# Changes to a minibinder against an Actinomycetes ATPase

The target was an ATPase from Actinomycetes: MTMQAADTTVRATVMVDAPQERAFAVFTDGIDGWWPREHTIGEAELKEMVLEPKAGGRAYGIGVDGSESDWGRVLAFDRPNRIVVSWDITLAWKHELDHAKASEFEVRFIAEGPDRTRVELEHRHLERHGDGWEEMRAAVGSPNGWQAGLELFAAAAAA

We begin with this 86-residue binder: SKEEKAEEAYEKDSVEAYKKVFEEFAKDIKEKLEKKKKEDPEKYKEIKKKFLELQDDAKHAKKFKGDIKKHIYRSLVARSLNLLNQ

This is the structural model for those sequences.
């Protein structure tokens, strides 16, 4: 493993007090219930966050004005174990039309008991965003990035 | 130097510092484009396209607040410096 490979990936883990199936469902079907309203690439305030539950599905926000803002595509959907979603977001936080410049994140749901699930996130290929890509790594890897998001998710799943 | 100005902004780590440096580098890129138009028209087209993207991204950054706005401007400093070095 090289230093460059380690530098292009962000990892986060949370323990969830819920069965695997529920943790997966809250992450995917229930994404609107925990996704922060301020985290949207759309012009309007976020009304609803949607993650379509199938390979090839859309990941998008719906603004209060009815506009839709795609931010990714579901690349793999293996209920209740695993989902992979592309991160089609530019360094200016716009929708990225060139898929070759998209990073991706994988979320694995590992049962550790009937009411406990370990959830592991890996956001990889951050270098694909091109010149300045380190700033996307900084954003998603900051305390207010995936770690904060997973903590909100875990709280929602345990409720 | 330009690298020194970028380093000063990174040390301050604020939207205001990054914005100031980006604006200075944008003026330098305009001067570079004037020279490249005569010297190397293919390089001119390449640099101009990237510069227009940076300017559009800076306009778009106005809609954000907090850490996201900072990350956008920090990337603009890095990207404009790289463009100046091409």
């Amino acid at each position: 493993m090289t230093m460059q490979a380690a530098d292009t990936t962000v990892r986060a883990t949370v323990m969830v007090d819920a069965p695997q199936e529920r943790a997966f469902a809250v992450f995917t079907d229930g994404i609107d219930g925990w996704w922060p309203r301020e985290h949207t690439i759309g012009e309007a305030e976020l009304k609803e966050m949607v993650l379509e539950p199938k390979a090839g599905g859309r990941a998008y926000g719906i603004g209060v004005d009815g506009s839709e803002s795609d931010w990714g595509r579901v690349l793999a959907f293996d209920r209740p174990n695993r989902i992979v979603v592309s991160w089609d977001i530019t360094l200016a936080w716009k929708h990225e039309l060139d898929h070759a410049k998209a990073s991706e994140f994988e979320v694995r749901f590992i049962a550790e008991g009937p009411d406990r699930t370990r959830v592991e996130l890996e956001h990889r290929h951050l270098e694909r965003h091109g010149d300045g890509w380190e700033e996307m790594r900084a954003a998603v890897g900051s305390p207010n990035g995936w770690q904060a998001g997973l903590e909100l998710f875990a709280a929602a799943a345990a409720a | 130097s330009k690298e020194e100005k970028a380093e000063e902004a990174y040390e301050k780590d604020s939207v205001e510092a990054y914005k100031k440096v980006f604006e200075e580098f944008a003026k330098d890129i305009k001067e570079k484009l004037e020279k490249k138009k005569k010297e190397d028209p293919e390089k001119y087209k390449e640099i101009k396209k990237k510069f227009l993207e940076l300017q559009d991204d800076a306009k778009h950054a106005k809609k954000f607040k907090g850490d996201i706005k900072k990350h956008i401007y920090r990337s603009l400093v890095a990207r404009s410096l790289n463009l100046l070095n091409q």

Every structure and binding outcome here came from computed predictions, and none was measured.

1. The first variant combined I29V and F64M. Ile29, in the binder's second helix, had no lasting contact with the target, while Phe64, in a loop, rested against the target's Trp93. Versus the starting design, the pair was predicted to bind better, and it became the parent. Met64 lay against the target's Ile41 and Glu43, and binder Asn82 stopped packing against target Asp131. Flexible methionine may have fitted that target loop better, although neither change was tested alone.

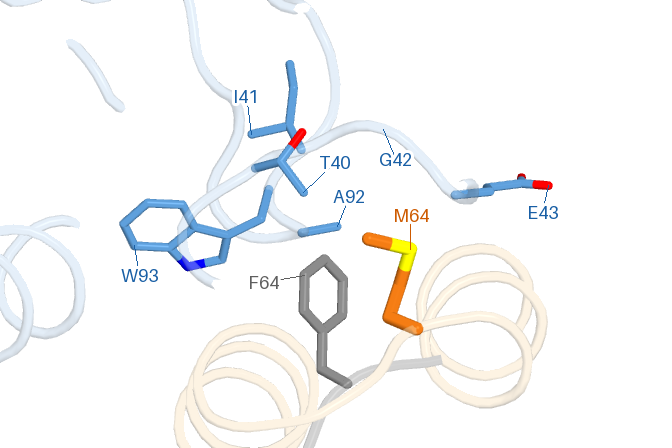
F64M beside target residues including Ile41, Glu43 and Trp93, with the old side chain in gray, the new one in orange and the target's residues in blue. The close-ups each come from a single predicted structure, whose polar contacts are dashed; the description keeps to bonds found in a majority of the models.

2. Next came D67E, in the fourth helix, where Asp67 only grazed the target's His39 and Asn144. When introduced into this binder, it had essentially no effect on predicted binding, so the parent stayed. Glu67 brushed the same residues, suggesting that a longer acid added little at this edge.

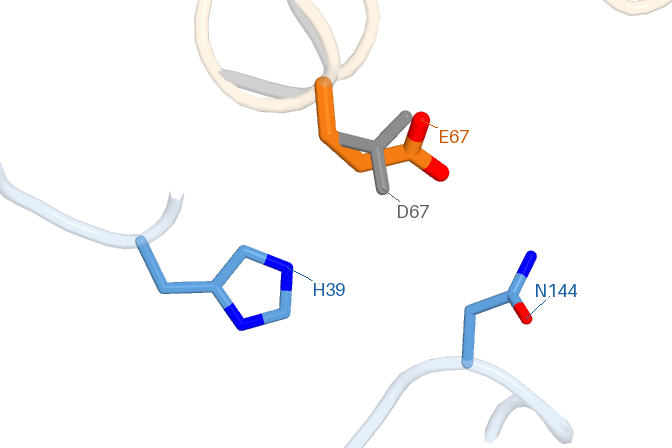
D67E with the target's His39 and Asn144.

3. K63L and K65E replaced two lysines. Lys63, in the third helix, lay against the target's Glu43 and formed a salt bridge with it, whereas the loop residue Lys65 had no regular partner. Were these changes adopted, the target was expected to be held far more weakly, and they were dropped. Leu63 still touched Glu43 but could not pair with its charge, and Glu65 made no lasting contact. Losing the bridge while adding an acid near an acidic loop was a plausible cause.

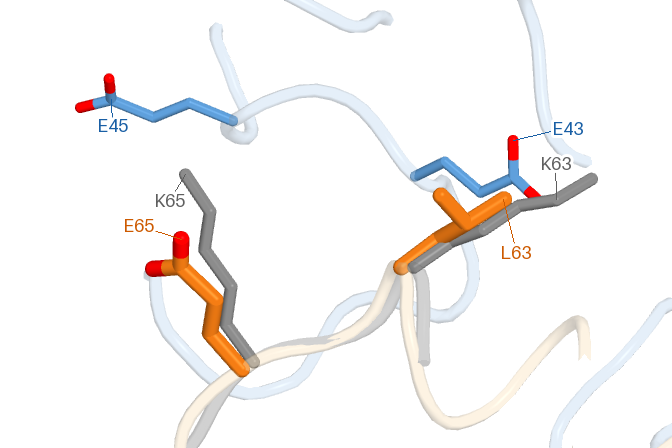
K63L and K65E with the target's Glu43 and Glu45.

4. M64K came with N82F. Met64 had rested on the target's Ile41 and Glu43, and Asn82, in the fourth helix, had skimmed its Asp131 and Gly132. With these changes, modelled binding came out much weaker than for the parent, which was kept. Lys64 hydrogen-bonded to the backbone of target Ile41 and Gly42, and Phe82 found no stable partner. Binder Lys63 stopped packing against Glu43, though binder Lys50 and His60 gained contacts with target Asp131 and Ala92. Losing methionine's packing may have outweighed the gains, but Phe82 could also have been responsible.

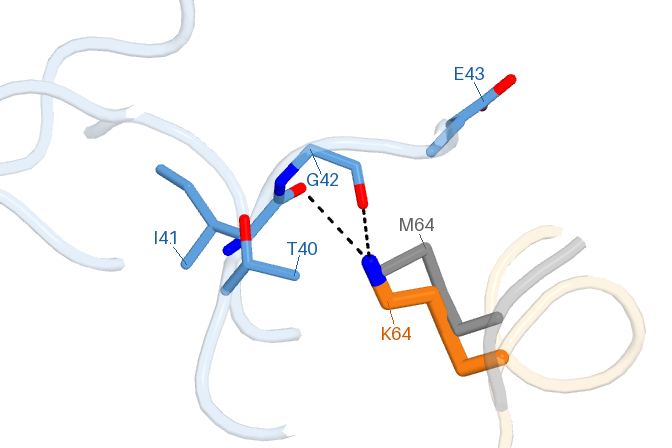
M64K with the target's Thr40, Ile41, Gly42 and Glu43.

5. Now to the first helix, with K2L, A6L and E11K. None of the original residues had consistently touched the target. In terms of predicted binding, the trio made the binder superior to the parent, and it was carried forward. The new side chains did not engage the target either, but binder Ser75 gained a hydrogen bond to the backbone of target Leu91. Any benefit was presumably indirect, perhaps through how the helices settled together, and no single change could be credited.

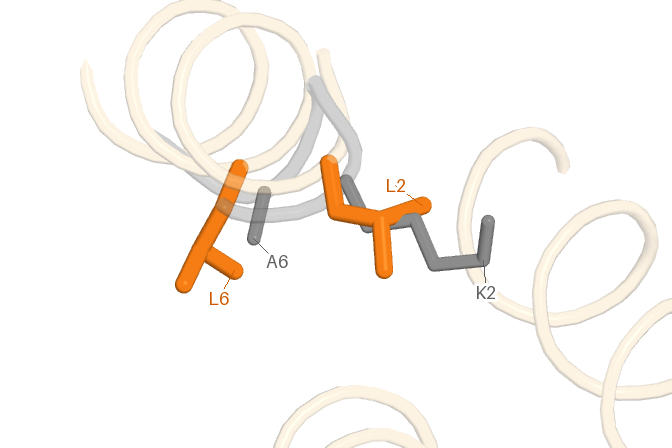
K2L and A6L, with no target residue near enough to be drawn.

6. This variant carried Y10L, K32L and S75V. Tyr10, in the first helix, had grazed the target's Glu135, and Lys32, in the second, had no target partner. Ser75, in the fourth, had touched Glu135 and bonded to the Leu91 backbone. The predicted outcome was a large loss of affinity, and the parent stood. Neither leucine engaged the target, while Val75 lay against Leu91 and Glu135 without the hydrogen bond. Binder His71 moved from target Trp93 toward Glu135 and Ala138, and binder Met64 and Ala78 lost some packing. This wider rearrangement may have been the cost.

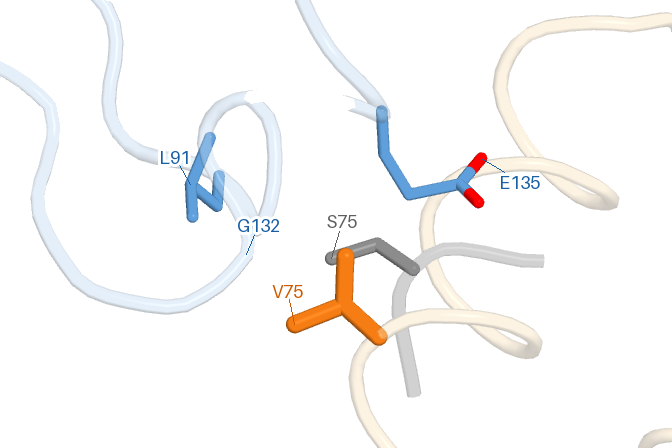
S75V with the target's Leu91, Gly132 and Glu135.

7. I72M and R74K both fell in the fourth helix. Ile72 had nestled against the target's Ala92 and Trp93, and Arg74 had formed a salt bridge with its Glu135. Versus the parent, this variant was predicted to bind far worse, and it was set aside. Met72 kept only Trp93, Lys74 scarcely reached Glu135, and binder Ser75 lost its contacts, although binder His60 gained some. Positive charge alone apparently did not secure the bridge, but either change could have caused the decline.

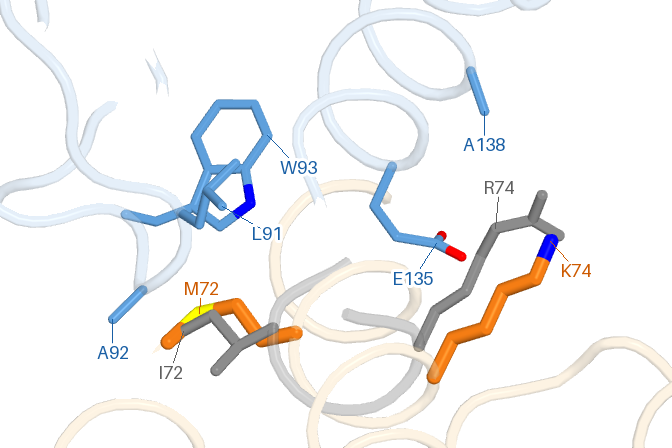
I72M and R74K with target residues including Ala92, Trp93 and Glu135.

8. D57T was tried alone. Asp57, in the third helix, had touched the target's Ala92 and formed a salt bridge with its Lys94. When introduced into this binder, the change severely impaired computed binding and was not kept. Thr57 retained Ala92 but lost the bridge, and binder Ser75 and Asn82 lost their hydrogen bonds. A neutral side chain probably could not replace the charge pairing with Lys94.

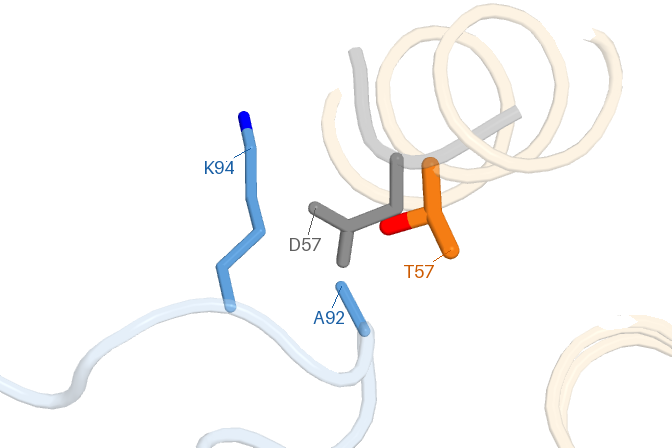
D57T with the target's Ala92 and Lys94.

9. K65Q was paired with I72V. Lys65 had no lasting target contact, and Ile72 sat against the target's Ala92 and Trp93. Were the pair adopted, the target was predicted to be held more weakly, so the parent remained. Gln65 just brushed target Glu43, and Val72 kept both of isoleucine's partners. The contacts did not explain the loss, though the smaller valine may have filled the space less well.

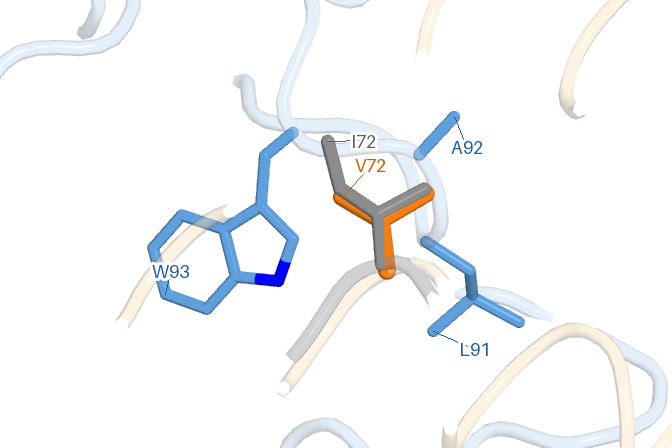
I72V with the target's Leu91, Ala92 and Trp93.

10. K63E and R74K altered the binder residues that formed salt bridges with the target's Glu43 and Glu135, respectively. With both changes, predicted binding came out far weaker than for the parent, and neither was retained. Glu63 disengaged, Lys74 touched Glu135 without bridging, and binder Met64 lost its hold on target Ile41 and Glu43. Repulsion between Glu63 and Glu43 plausibly compounded the loss of the bridges.

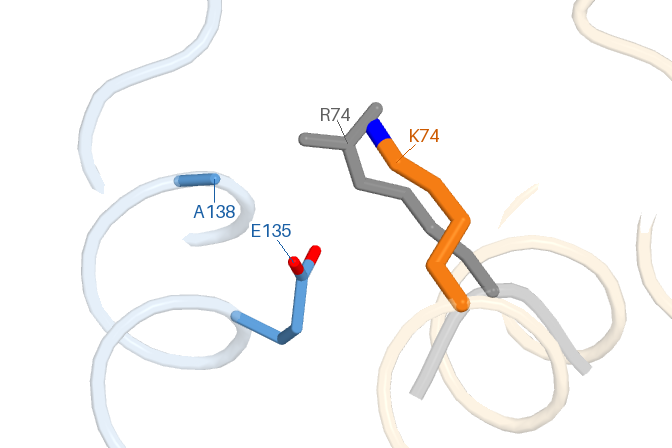
R74K with the target's Glu135 and Ala138.

11. Then came Y10F and K65G. Tyr10 had made only glancing contact with the target's Glu135, and Lys65 had no regular partner. In terms of modelled binding, the pair made the binder far inferior to the parent, and it was discarded. Neither new residue engaged the target, yet binder Met64 came away from target Ile41 and Glu43, and binder His71 from target Trp93. Glycine may have loosened the loop carrying Met64, although the missing tyrosine hydroxyl could also have mattered.

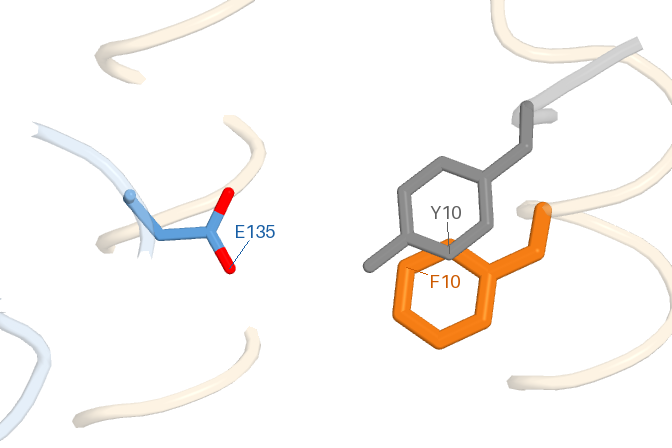
Y10F with the target's Glu135.

12. S75Y replaced the serine that bonded to the target's Leu91 backbone and touched its Glu135. The predicted outcome was about the same affinity, which left the parent in place. Tyr75 spread over target Leu91, Ala92 and Glu135, and binder His60 gained hydrogen bonds, while binder His71, Ala78 and Arg79 lost packing. Gains and losses seemingly cancelled, so serine's hydrogen bond did not appear indispensable.

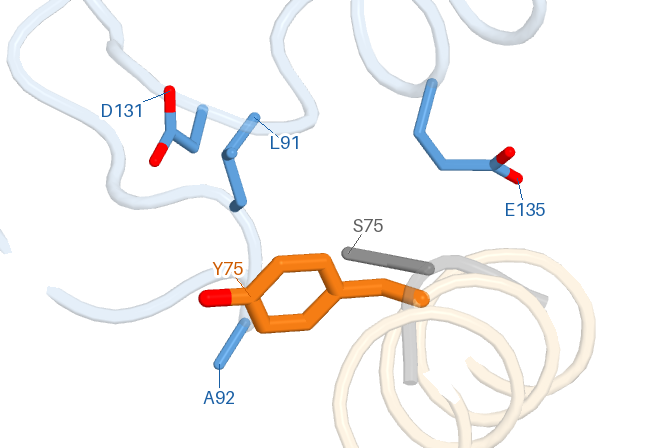
S75Y with the target's Leu91, Ala92, Asp131 and Glu135.

13. R74D reversed the charge of the arginine paired with the target's Glu135. Versus the parent, it was computed to bind much worse, and it was dropped. The binder took up a different pose, in which Asp74 formed a salt bridge with the target's Arg128. An acid facing Glu135 probably disfavored the original arrangement, and the new bridge did not appear to compensate.

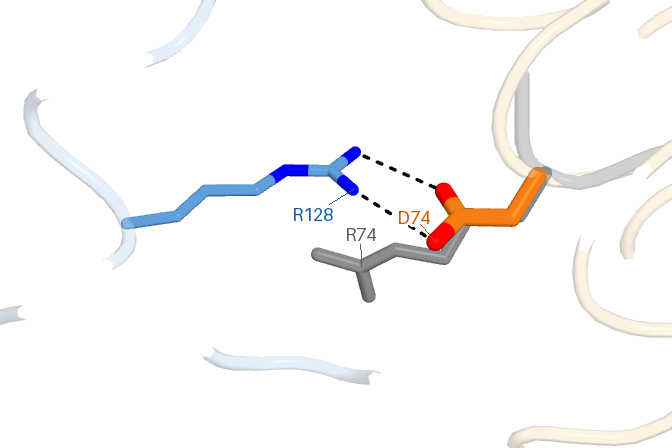
R74D with the target's Arg128, the old binder overlaid on the new pose.

14. D67L, I72L and R74N all lay along the fourth helix. On the target, Asp67 had skimmed His39 and Asn144, Ile72 had rested on Ala92 and Trp93, and Arg74 had bridged to Glu135. When introduced together, the changes greatly impaired predicted binding, and the parent stayed. Leu67 settled against His39 and Asn144, Leu72 kept isoleucine's partners, and Asn74 hydrogen-bonded to Glu135, which binder Ser75 no longer touched. The missing salt bridge was again a likely contributor, though it was not isolated here.

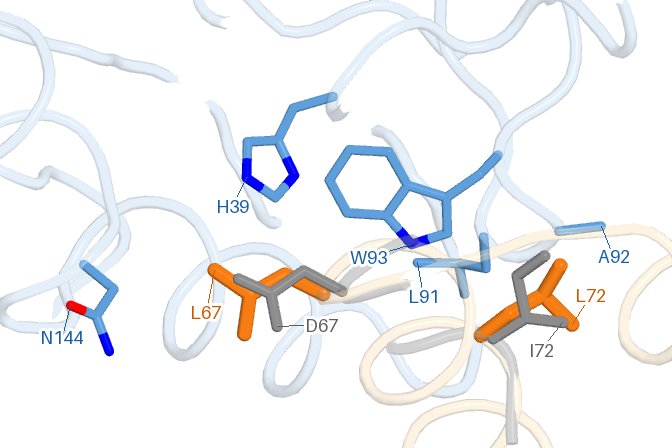
I72L and D67L with the target's His39, Leu91, Ala92, Trp93 and Asn144.

15. N82I changed a fourth-helix asparagine that, in this parent, hydrogen-bonded to the target's Asp131. Were it adopted, the target was expected to be held more tightly, and this variant became the parent. Ile82 packed against Asp131, and binder Lys50 gained a salt bridge to that same residue. Isoleucine may have supplied a snug surface while leaving the acid free for lysine. The earlier Phe82 variant had also gained this bridge, but it lacked the packing and carried M64K as well.

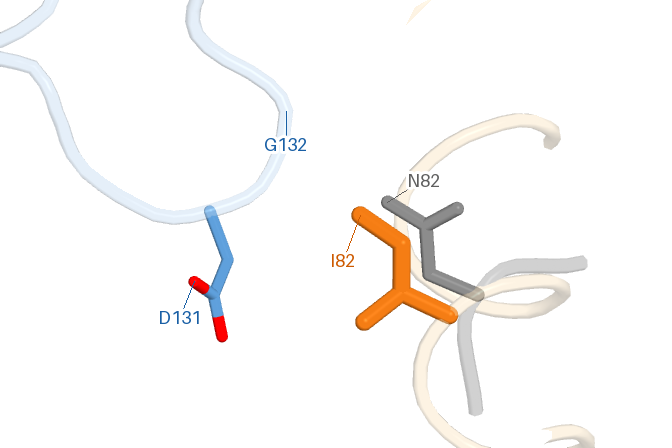
N82I with the target's Asp131 and Gly132.

16. Q86D altered the binder's C-terminal residue, which had only lightly touched the target's Asp131. With this change, computed binding came out about equal to the parent's, and glutamine stayed. Asp86 made no lasting contact, suggesting that the chain end contributed little.

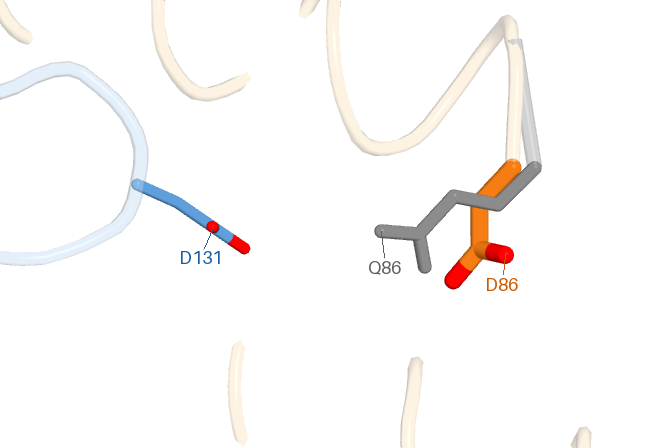
Q86D with the target's Asp131.

17. R74F put an aromatic ring in place of the arginine that lay against the target's Glu135 and paired with its charge. In terms of predicted binding, it made the binder far inferior to the parent, and it was not adopted. Phe74 rested on target Glu135 and Ala138, but the bridge was gone, as was binder Ser75's contact with Glu135. Nonpolar packing apparently could not stand in for the charge pair.

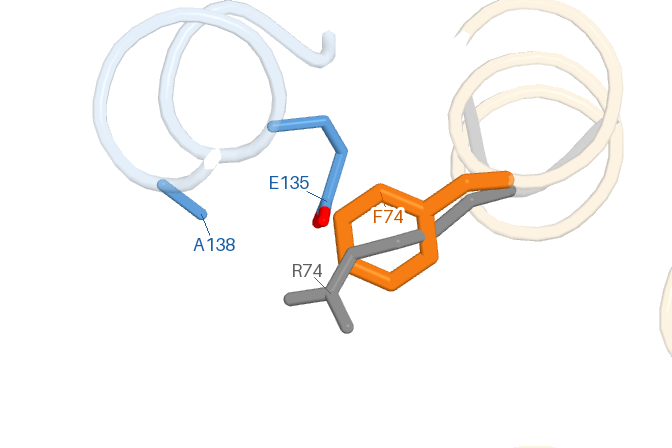
R74F with the target's Glu135 and Ala138.

The best design overall was variant 15, which carried K2L, A6L, E11K, I29V, F64M and N82I. It was predicted to bind far better than the starting design, and its interface was modelled with confidence.

Its sequence was: SLEEKLEEAYKKDSVEAYKKVFEEFAKDVKEKLEKKKKEDPEKYKEIKKKFLELQDDAKHAKKMKGDIKKHIYRSLVARSLILLNQ

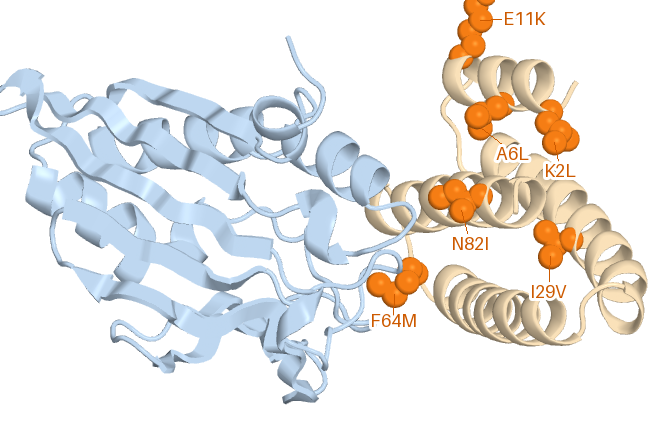
The whole final complex, with the target in pale blue, the binder in pale orange and the side chains that differ from the start as orange spheres.

So what did this target want from a binder? The predictions favored complementary charges around a nonpolar patch. Binder Asp57 paired with target Lys94, Arg74 with target Glu135, Lys63 with target Glu43, and Lys50 with target Asp131. Single changes supported the acid at 57 and the arginine at 74 most directly, while the case for Lys63 came from combined changes, and Lys50 was never varied.

For packing, the predictions favored a binder with Ile68, His71 and Ile72 against the target's Trp93, Met64 against its Ile41 and Glu43, and Ile82 against its Asp131. Of these, only Ile82 was tested in isolation. Position 75 accepted either serine or tyrosine beside the target's Leu91, and positions 67 and 86 tolerated the acidic replacements tried.

The predictions argued against neutralizing Asp57 or replacing Arg74, even with lysine. They also disfavored the combinations that removed Lys63, Met64, Ile72 or Tyr10, or put glycine at 65. Finally, changes with little or no direct target contact moved predicted binding in both directions, so the binder's supporting helices and loops deserved attention too.